Target, a Bacillota protein annotated as poly(A) polymerase (possibly a single domain of it): MKVQKKLKRKIEPVHFLKAVNRCKGEVVLTTLEGDCLNLKSTLSRYIFAVNVEQKEFPKSEVCFEEGDYDFIREYLI

Starting binder, a 119-residue nanobody: QVQLVESGGGLVQAGGSLRLSCAASGYTSSIAARGWYRQAPGKERELVAGILDRTGATYYADSVKGRFTISRDNAKNTVYLQMNSLKPEDTAVYYCAAVDRERPNLYYWGQGTQVTVSS

Co-folded model of the target and the binder:
């Protein structure tokens, strides 16, 4: 079952992406502008990592499998 | 379905510049992000630069930062890679790639364009 939660405003992107790697399902971030970033794909995760610290991704939402919540919960609101 | 066509590769002297183009056609509204990968002989393909389709947020590999610029022309459905201060180690086949917004594991790839930088 897919769950959607907001990403915290201040996160350490390398630590978050390592946690995403532990998830069994897809982890997809959606921006307010409508970009969809699969954080397990190289292109999307690299764009995410360098831009999350530059305030490009305010109020982004993360969609993931419910069973993966414990891996990434500390980064979500 | 989306098709990507690269152009602009060629032979150039070290220190020179090239501009690569990647024109997208088909159902291009489904594209979430575009980027350039390169593969040198005997090496694995590596991500060089990327850009998000909506916000325009960018990524550059450390090896090209400050020398390469990715940009887009939404009216032409085209992304560009301006490559300045080229070095022999930039020699590779450059591939345009796009990621689908609804099926995020779905990548579209161009045919590749050769860039050769002689010393």
């Amino acid at each position: 079952m897919k769950v959607q939660k907001k990403l915290k405003r201040k996160i350490e992107p390398v630590h978050f992406l390592k946690a995403v790697n532990r998830c069994k399902g897809e982890v997809v971030l959606t921006t307010l502008e409508g970009d969809c970033l699969n954080l397990k794909s190289t292109l999307s995760r690299y764009i995410f990592a360098v831009n999350v610290e530059q305030k490009e991704f305010p109020k982004s939402e993360v969609c993931f499998e419910e069973g993966d919540y414990d891996f990434i919960r500390e980064y979500l609101i | 379905q989306v098709q990507l066509v690269e152009s602009g590769g060629g032979l150039v002297q070290a220190g020179g510049s090239l501009r690569l183009s990647c024109a997208a056609s088909g159902y291009t509204s489904s594209i979430a992000a575009r980027g350039w990968y390169r593969q040198a002989p005997g090496k694995e393909r590596e991500l060089v630069a990327g850009i998000l389709d909506r916000t325009g947020a960018t990524y550059y590999a450390d090896s090209v930062k400050g020398r390469f610029t990715i940009s887009r022309d939404n009216a032409k459905n085209t992304v560009y890679l301006q490559m300045n201060s080229l070095k022999p180690e930039d020699t590779a086949v450059y591939y345009c790639a796009a990621v689908d917004r609804e099926r995020p594991n779905l990548y579209y790839w161009g045919q590749g364009t050769q860039v050769t930088v002689s010393s």

The site combines strand residues around target Asp35 to Asn38 with a helical stretch from Thr42 to Asn51. The nanobody lays CDR2 across both, rests framework Leu47 on the helical part, and reaches target Glu26, Asn38 and Ser41 with CDR3. Numbering is sequential along each chain rather than by an antibody scheme, and all substitutions are in the binder. Every structure and binding outcome here is a computed prediction, not a measurement.

## Variant 1: Y59H

In CDR2, Tyr59 lies against target Tyr46, Ile47 and Val50. With histidine there, the design ranks far lower and is dropped. No reliable pose emerges, but a smaller, more polar ring probably covers this hydrophobic patch poorly.

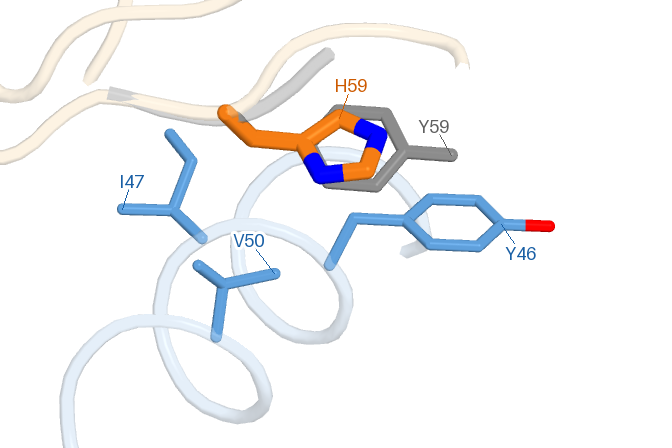
Y59H near target Tyr46, Ile47 and Val50, with the old side chain gray, the new one orange and the target blue. Each close-up shows one of several predicted models, with close polar atoms joined by dashes; the text counts only contacts that most of the models share.

## Variant 2: T55A + T58I

CDR2 Thr55 touches target Glu33 and hydrogen-bonds to Asp35 through both side chain and backbone, while Thr58 makes a backbone bond to target Asn51. The pair ranks about level with the start, which stays. The backbone bonds survive, perhaps explaining why losing the hydroxyl bond shows no net cost.

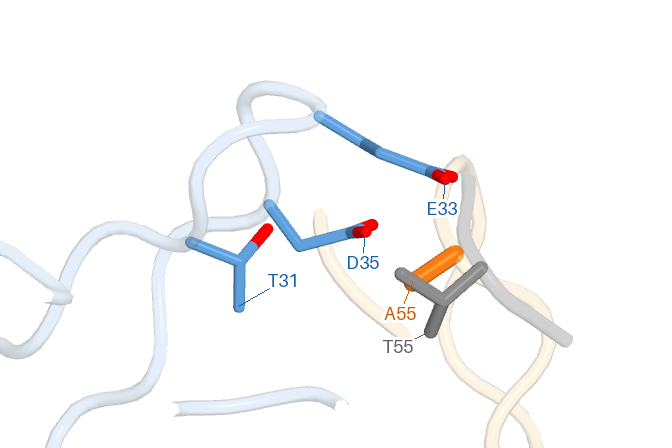
T55A with target Thr31, Glu33 and Asp35.

## Variant 3: Y59R + R101W

Tyr59, on the helical patch, changes along with CDR3 Arg101, which hydrogen-bonds to the backbone of target Gly34. This variant ranks far lower and is discarded. It has no dependable pose, and either substitution could be responsible.

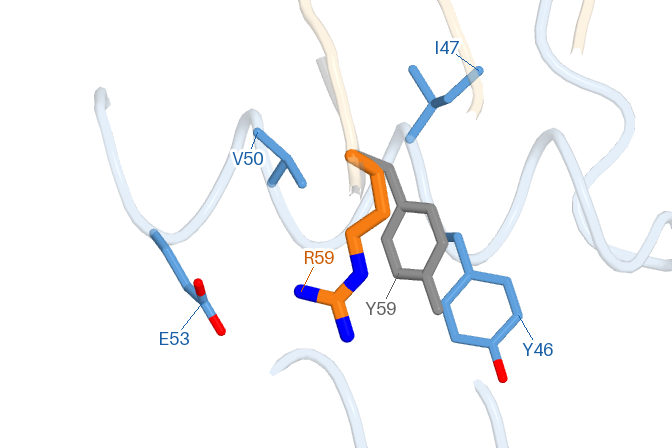
Y59R with target Tyr46, Ile47, Val50 and Glu53.

## Variant 4: N105S

Asn105 in CDR3 hydrogen-bonds to target Glu26 and Asn38. Serine leaves the ranking essentially unchanged and is not adopted. It keeps only the Glu26 bond, though new contacts from binder Pro104 to target Val28 and binder Arg54 to target Glu33 may compensate.

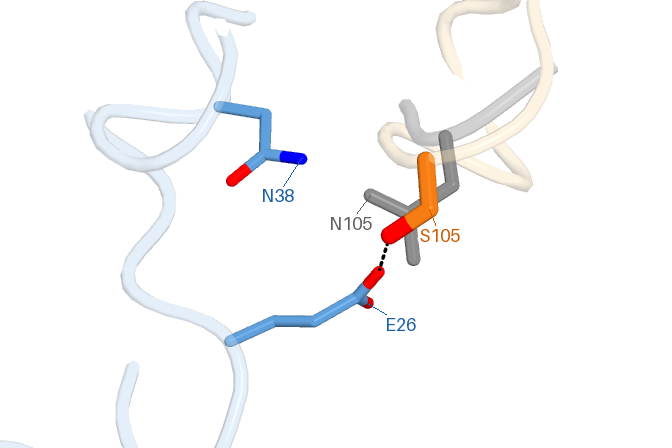
N105S with target Glu26 and Asn38.

## Variant 5: Y107T

Tyr107 of CDR3 rests on target Ser41 and Leu43, hydrogen-bonding to the former and to the latter's backbone. The variant ranks much like the start, which is retained. Threonine makes no lasting contact, while binder Pro104 gains a backbone bond to target Asn38, so the ring seems dispensable.

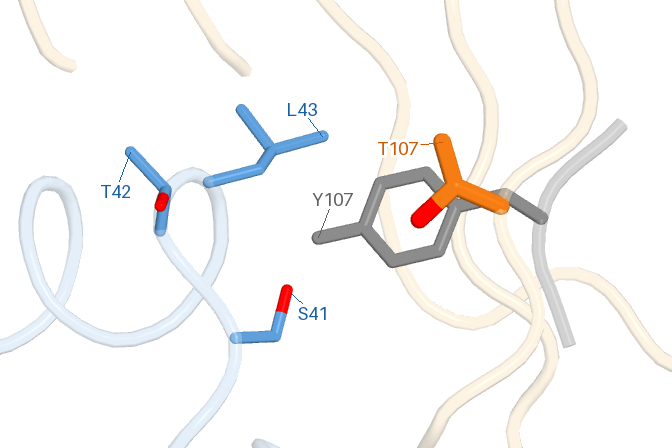
Y107T with target Ser41, Thr42 and Leu43.

## Variant 6: T55S

This substitution removes a methyl group from Thr55, beside target Glu33 and Asp35. It ranks higher and becomes the best design so far. Serine keeps the bonds to Asp35, and binder Arg54 shifts from target Glu33 to Gly34. A slimmer side chain may let the loop settle more comfortably against the strand.

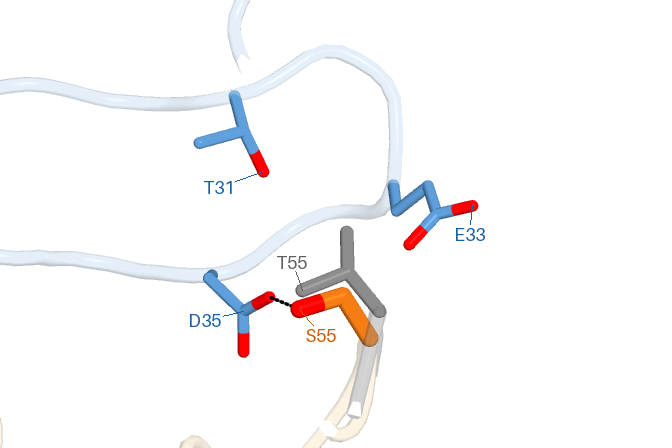
T55S with target Thr31, Glu33 and Asp35.

## Variant 7: A57L + N105S

In the best design so far, CDR2 Ala57 only grazes target Ile47 and Asn51, and Asn105 just brushes target Lys40. Together the substitutions rank higher, and both are carried forward. Leu57 reaches target Asn51, Gln54, Glu56 and Phe57, while Ser105 bonds to Glu26. Filling space with leucine is the likelier benefit, since N105S was neutral earlier, but A57L is not tested alone.

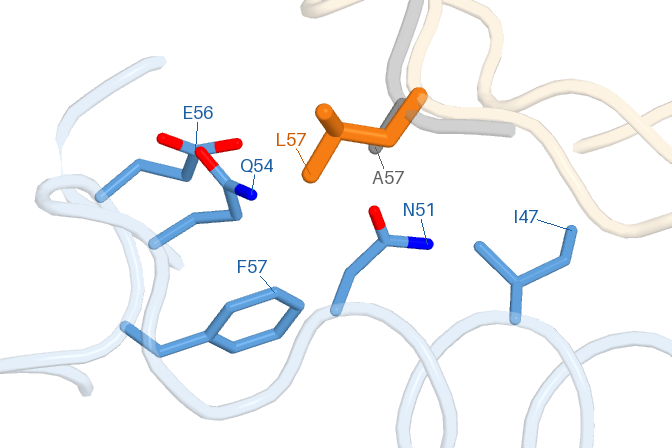
A57L with target Ile47, Asn51, Gln54, Glu56 and Phe57.

## Variant 8: A32I + Y59W

CDR1 Ala32 sits against target Cys36, and Tyr59 against the helix. Enlarging both ranks far lower, so neither stays. The new residues touch the same partners as the old ones; crowding is conceivable, but the contacts do not explain the fall.

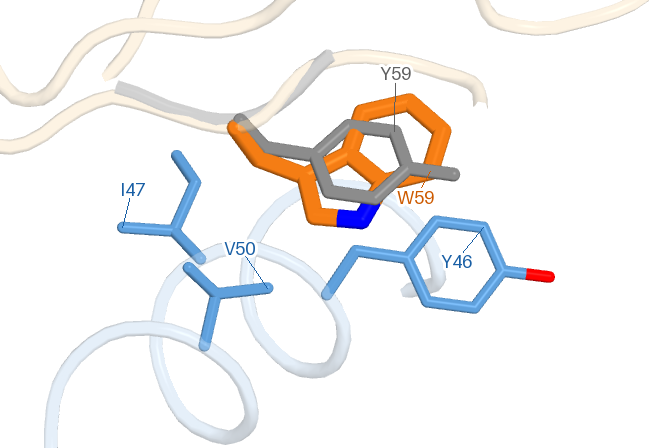
Y59W with target Tyr46, Ile47 and Val50.

## Variant 9: L52H + L57Y

Within CDR2, Leu52 contacts target Asp35, Leu37 and Ile47, and Leu57 lies along target Asn51, Gln54, Glu56 and Phe57. The result ranks far lower and is set aside. No trustworthy pose is found. Rigid rings with polar groups may fit badly where the leucines nestle, though the blame cannot be divided.

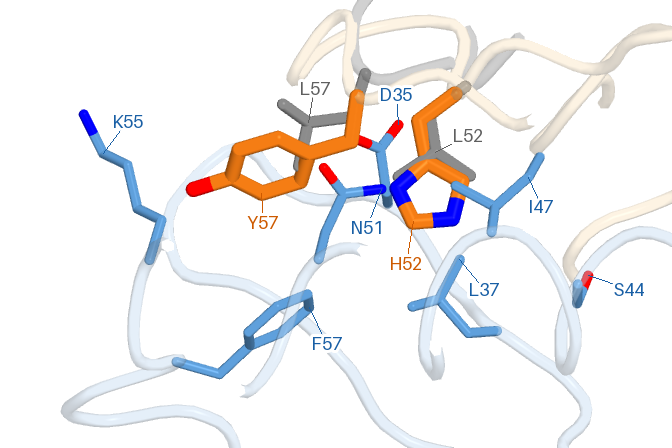
L52H + L57Y with target Asp35, Leu37, Ser44, Ile47, Asn51, Lys55 and Phe57.

## Variant 10: A32V + R54K

Ala32 touches target Cys36, while CDR2 Arg54 lies over target Gly34 and Asp35, with a backbone bond to Asp35. The pair ranks lower and is not kept. All these contacts persist, leaving the cause unclear, although this and variant 8 both put a branched side chain at 32.

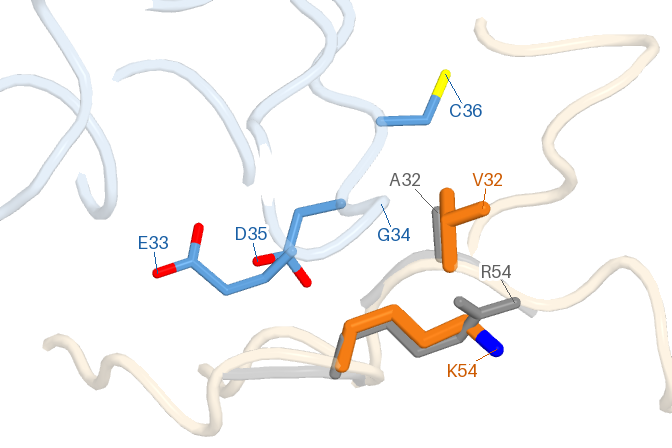
A32V + R54K with target Glu33, Gly34, Asp35 and Cys36.

## Variant 11: V99K

Val99 in CDR3 leans on target Leu43. Lysine ranks lower, so valine remains. The new side chain touches target Ser41 instead, apparently giving up hydrophobic contact without earning a hydrogen bond.

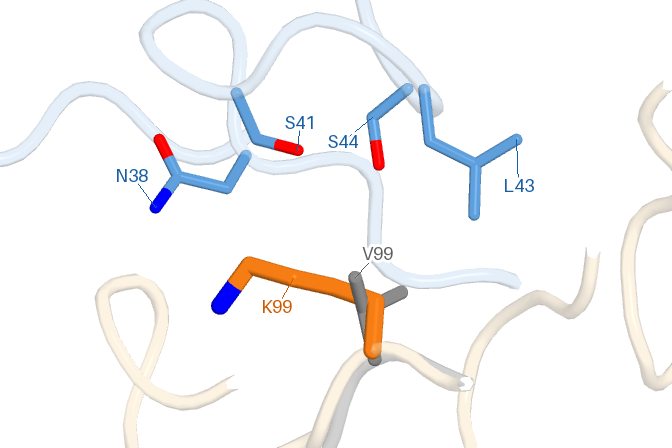
V99K with target Asn38, Ser41, Leu43 and Ser44.

## Variant 12: S55D + Y107L

Ser55 hydrogen-bonds to target Asp35, and Tyr107 to target Ser41 and the Leu43 backbone. Replacing both ranks far lower, and the variant is dropped. Asp55 bonds to target Thr31 but brings negative charge close to Glu33 and Asp35, while Leu107 finds no stable partner. Repulsion is the likelier cause, given that Y107T was tolerated.

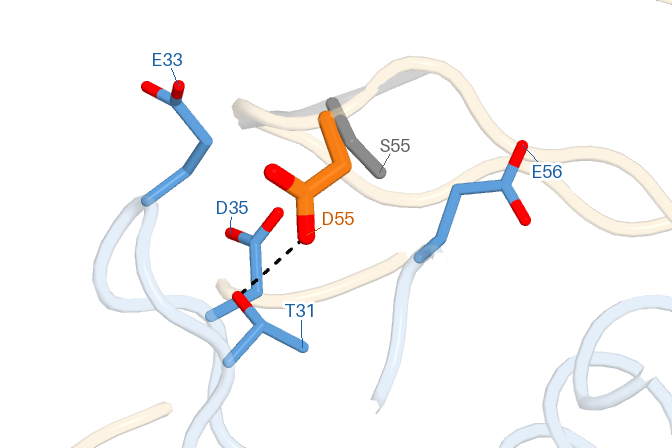
S55D with target Thr31, Glu33, Asp35 and Glu56.

## Variant 13: Y59R + V99S

Both original residues meet the target's helical face, Tyr59 at Tyr46, Ile47 and Val50, and Val99 at Leu43. The combination ranks far lower and goes no further. Arg59 still reaches the patch, but plausibly suits it poorly with its charge, and Ser99 only skims target Ser41, Leu43 and Ser44. Either could contribute.

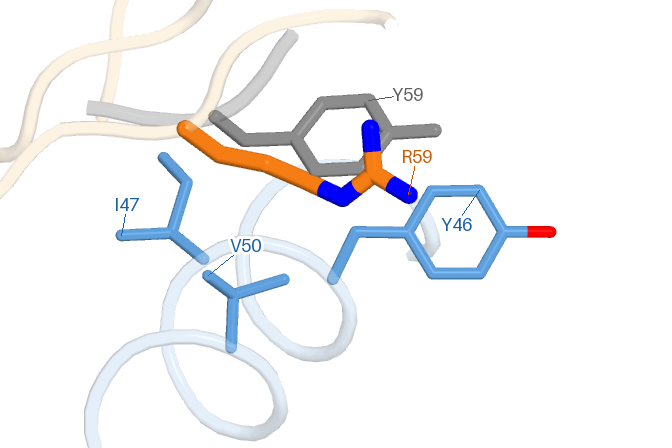
Y59R with target Tyr46, Ile47 and Val50.

## Variant 14: A33S + V99D

CDR1 Ala33 and CDR3 Val99 both touch target Leu43. The double substitution ranks higher, giving a new best design so far. Ser33 stays on Leu43, Asp99 hydrogen-bonds to target Ser41 and Ser44, and binder Tyr107 loses its bond to the Leu43 backbone. A carboxylate may engage these hydroxyls as lysine and serine did not, although A33S could share the credit.

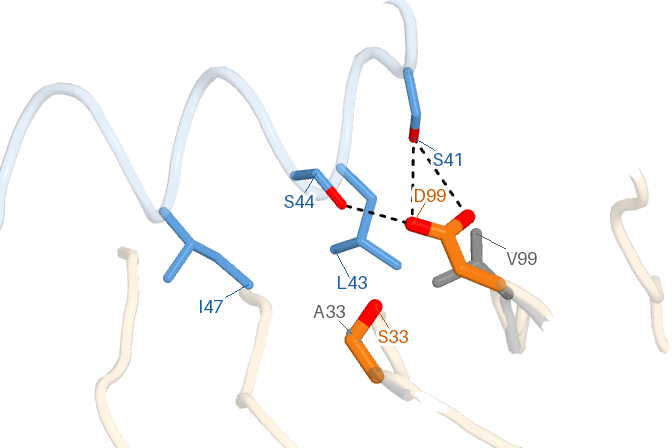
A33S + V99D with target Ser41, Leu43, Ser44 and Ile47.

## Variant 15: S55V + Y59L

Ser55 offers its hydroxyl to target Asp35, and Tyr59 covers the helical patch. With aliphatic residues at both, the design ranks far lower and is discarded. Val55 loses the side-chain bond, while Leu59 keeps tyrosine's partners. Hydrophobicity alone may be insufficient at 59, but the substitutions are not separated.

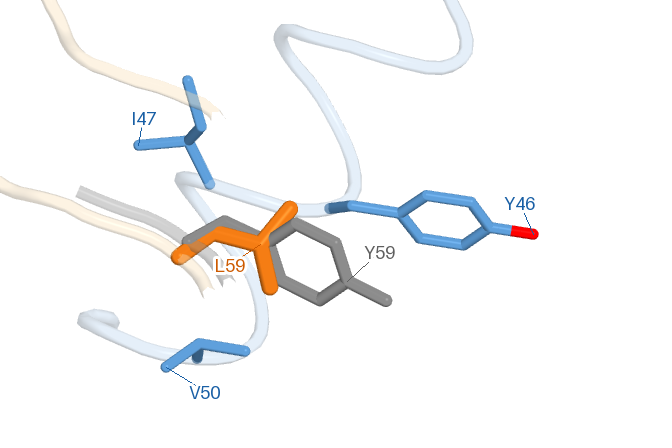
Y59L with target Tyr46, Ile47 and Val50.

## Variant 16: L52W

Leu52 fits between target Asp35, Leu37 and Ile47. Tryptophan ranks lower, so leucine stays. The indole adds contacts with target Leu29, Phe48 and Phe57 and a bond to the Ser44 backbone. However, binder Pro104 loses its contact with target Val28 and its bond to Asn38, and binder Ser105 its bond to Glu26. The bulk seems to displace CDR3.

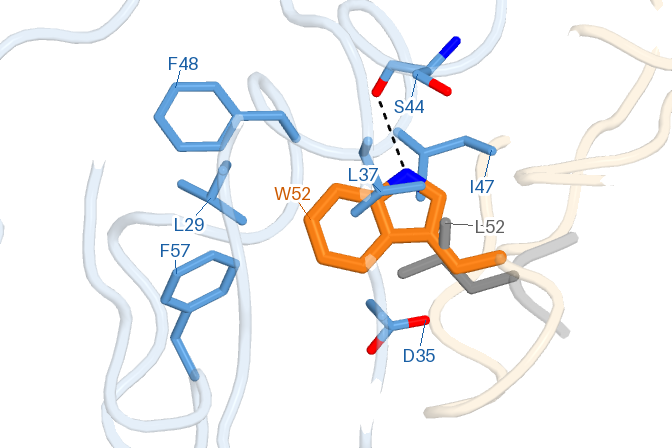
L52W with target Leu29, Asp35, Leu37, Ser44, Ile47, Phe48 and Phe57.

## Variant 17: Y107S

By now Tyr107 makes only glancing contact with target Ser41. Serine ranks higher and is carried forward. It has no persistent target contact, so the gain has no direct explanation. Removing an underused ring may give Asp99 room, which would fit the neutral result for Y107T before that aspartate arrived.

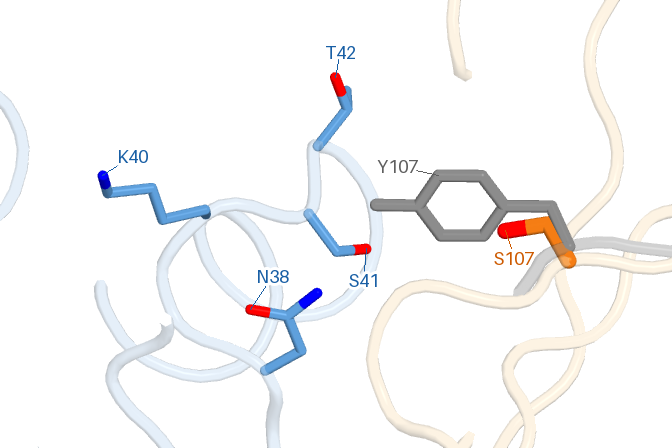
Y107S with target Asn38, Lys40, Ser41 and Thr42.

## Variant 18: R34G

Binder Arg34 in CDR1 scarcely reaches target Leu43. Glycine ranks about the same and is not adopted. The contact remains marginal, suggesting that this side chain contributes little to the interface.

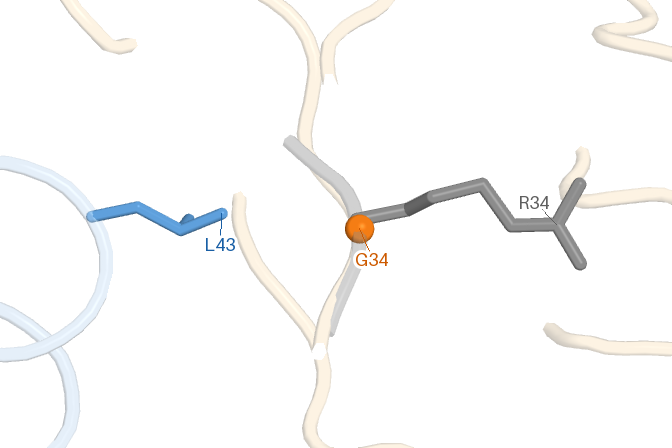
R34G with target Leu43.

## Variant 19: R101Y

Arg101 bonds to the backbone of target Gly34 and lies against Cys36. The tyrosine variant ranks lower, and arginine is retained. Both contacts survive, so they do not account for the drop; positive charge may help near target Glu33 and Asp35.

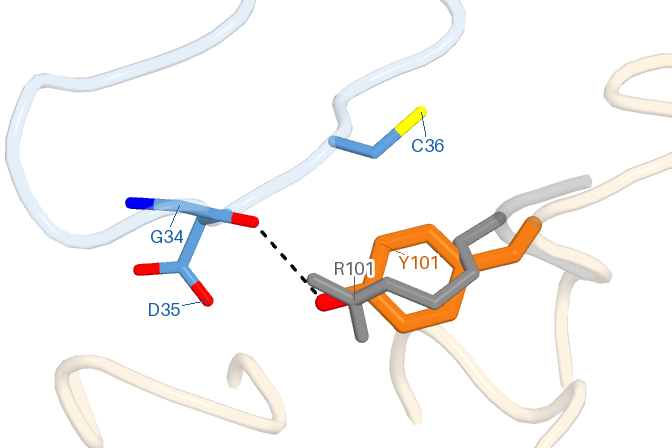
R101Y with target Gly34, Asp35 and Cys36.

## What this target wants

The best design overall is variant 17, carrying A33S + T55S + A57L + V99D + N105S + Y107S. It ranks far higher than the start, with a confidently predicted interface.

Final sequence: QVQLVESGGGLVQAGGSLRLSCAASGYTSSIASRGWYRQAPGKERELVAGILDRSGLTYYADSVKGRFTISRDNAKNTVYLQMNSLKPEDTAVYYCAADDRERPSLSYWGQGTQVTVSS

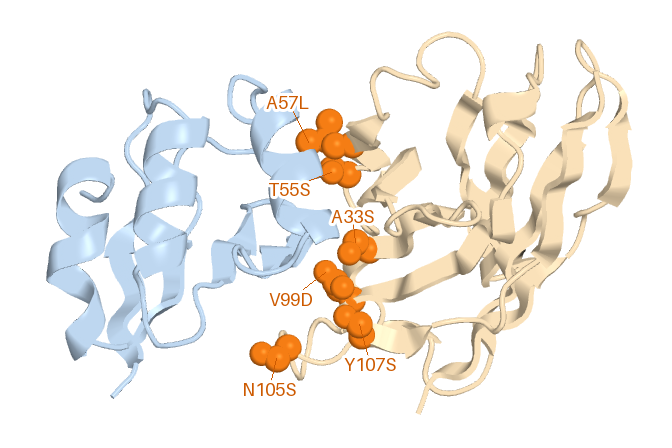
The final complex, target pale blue and binder pale orange, with side chains changed from the start as orange spheres.

The predictions favor a closely fitted hydrophobic center: binder Tyr59 on target Tyr46, Ile47 and Val50, with leucines at 52, against target Leu37 and Ile47, and 57, reaching target Phe57. Every variant replacing Tyr59 ranks far lower, though only histidine is tried alone. Framework Leu47, never varied, covers target Thr42, Leu43 and Tyr46.

Around that center, they favor polar partners: serine at 55 for target Asp35, aspartate at 99 for target Ser41 (introduced together with Ser33), and arginine at 101 for the target Gly34 backbone. Binder Arg54, Thr58 and Pro104 supply backbone bonds to target Asp35, Asn51 and Asn38, respectively. Once Asp99 is present, a small serine is preferred to tyrosine at 107.

The predictions argue against tryptophan at 52, lysine at 99 and tyrosine at 101 and, less certainly because they come from paired substitutions, against negative charge at 55 and branched residues at 32. Added contact does not appear to pay when it unseats another loop.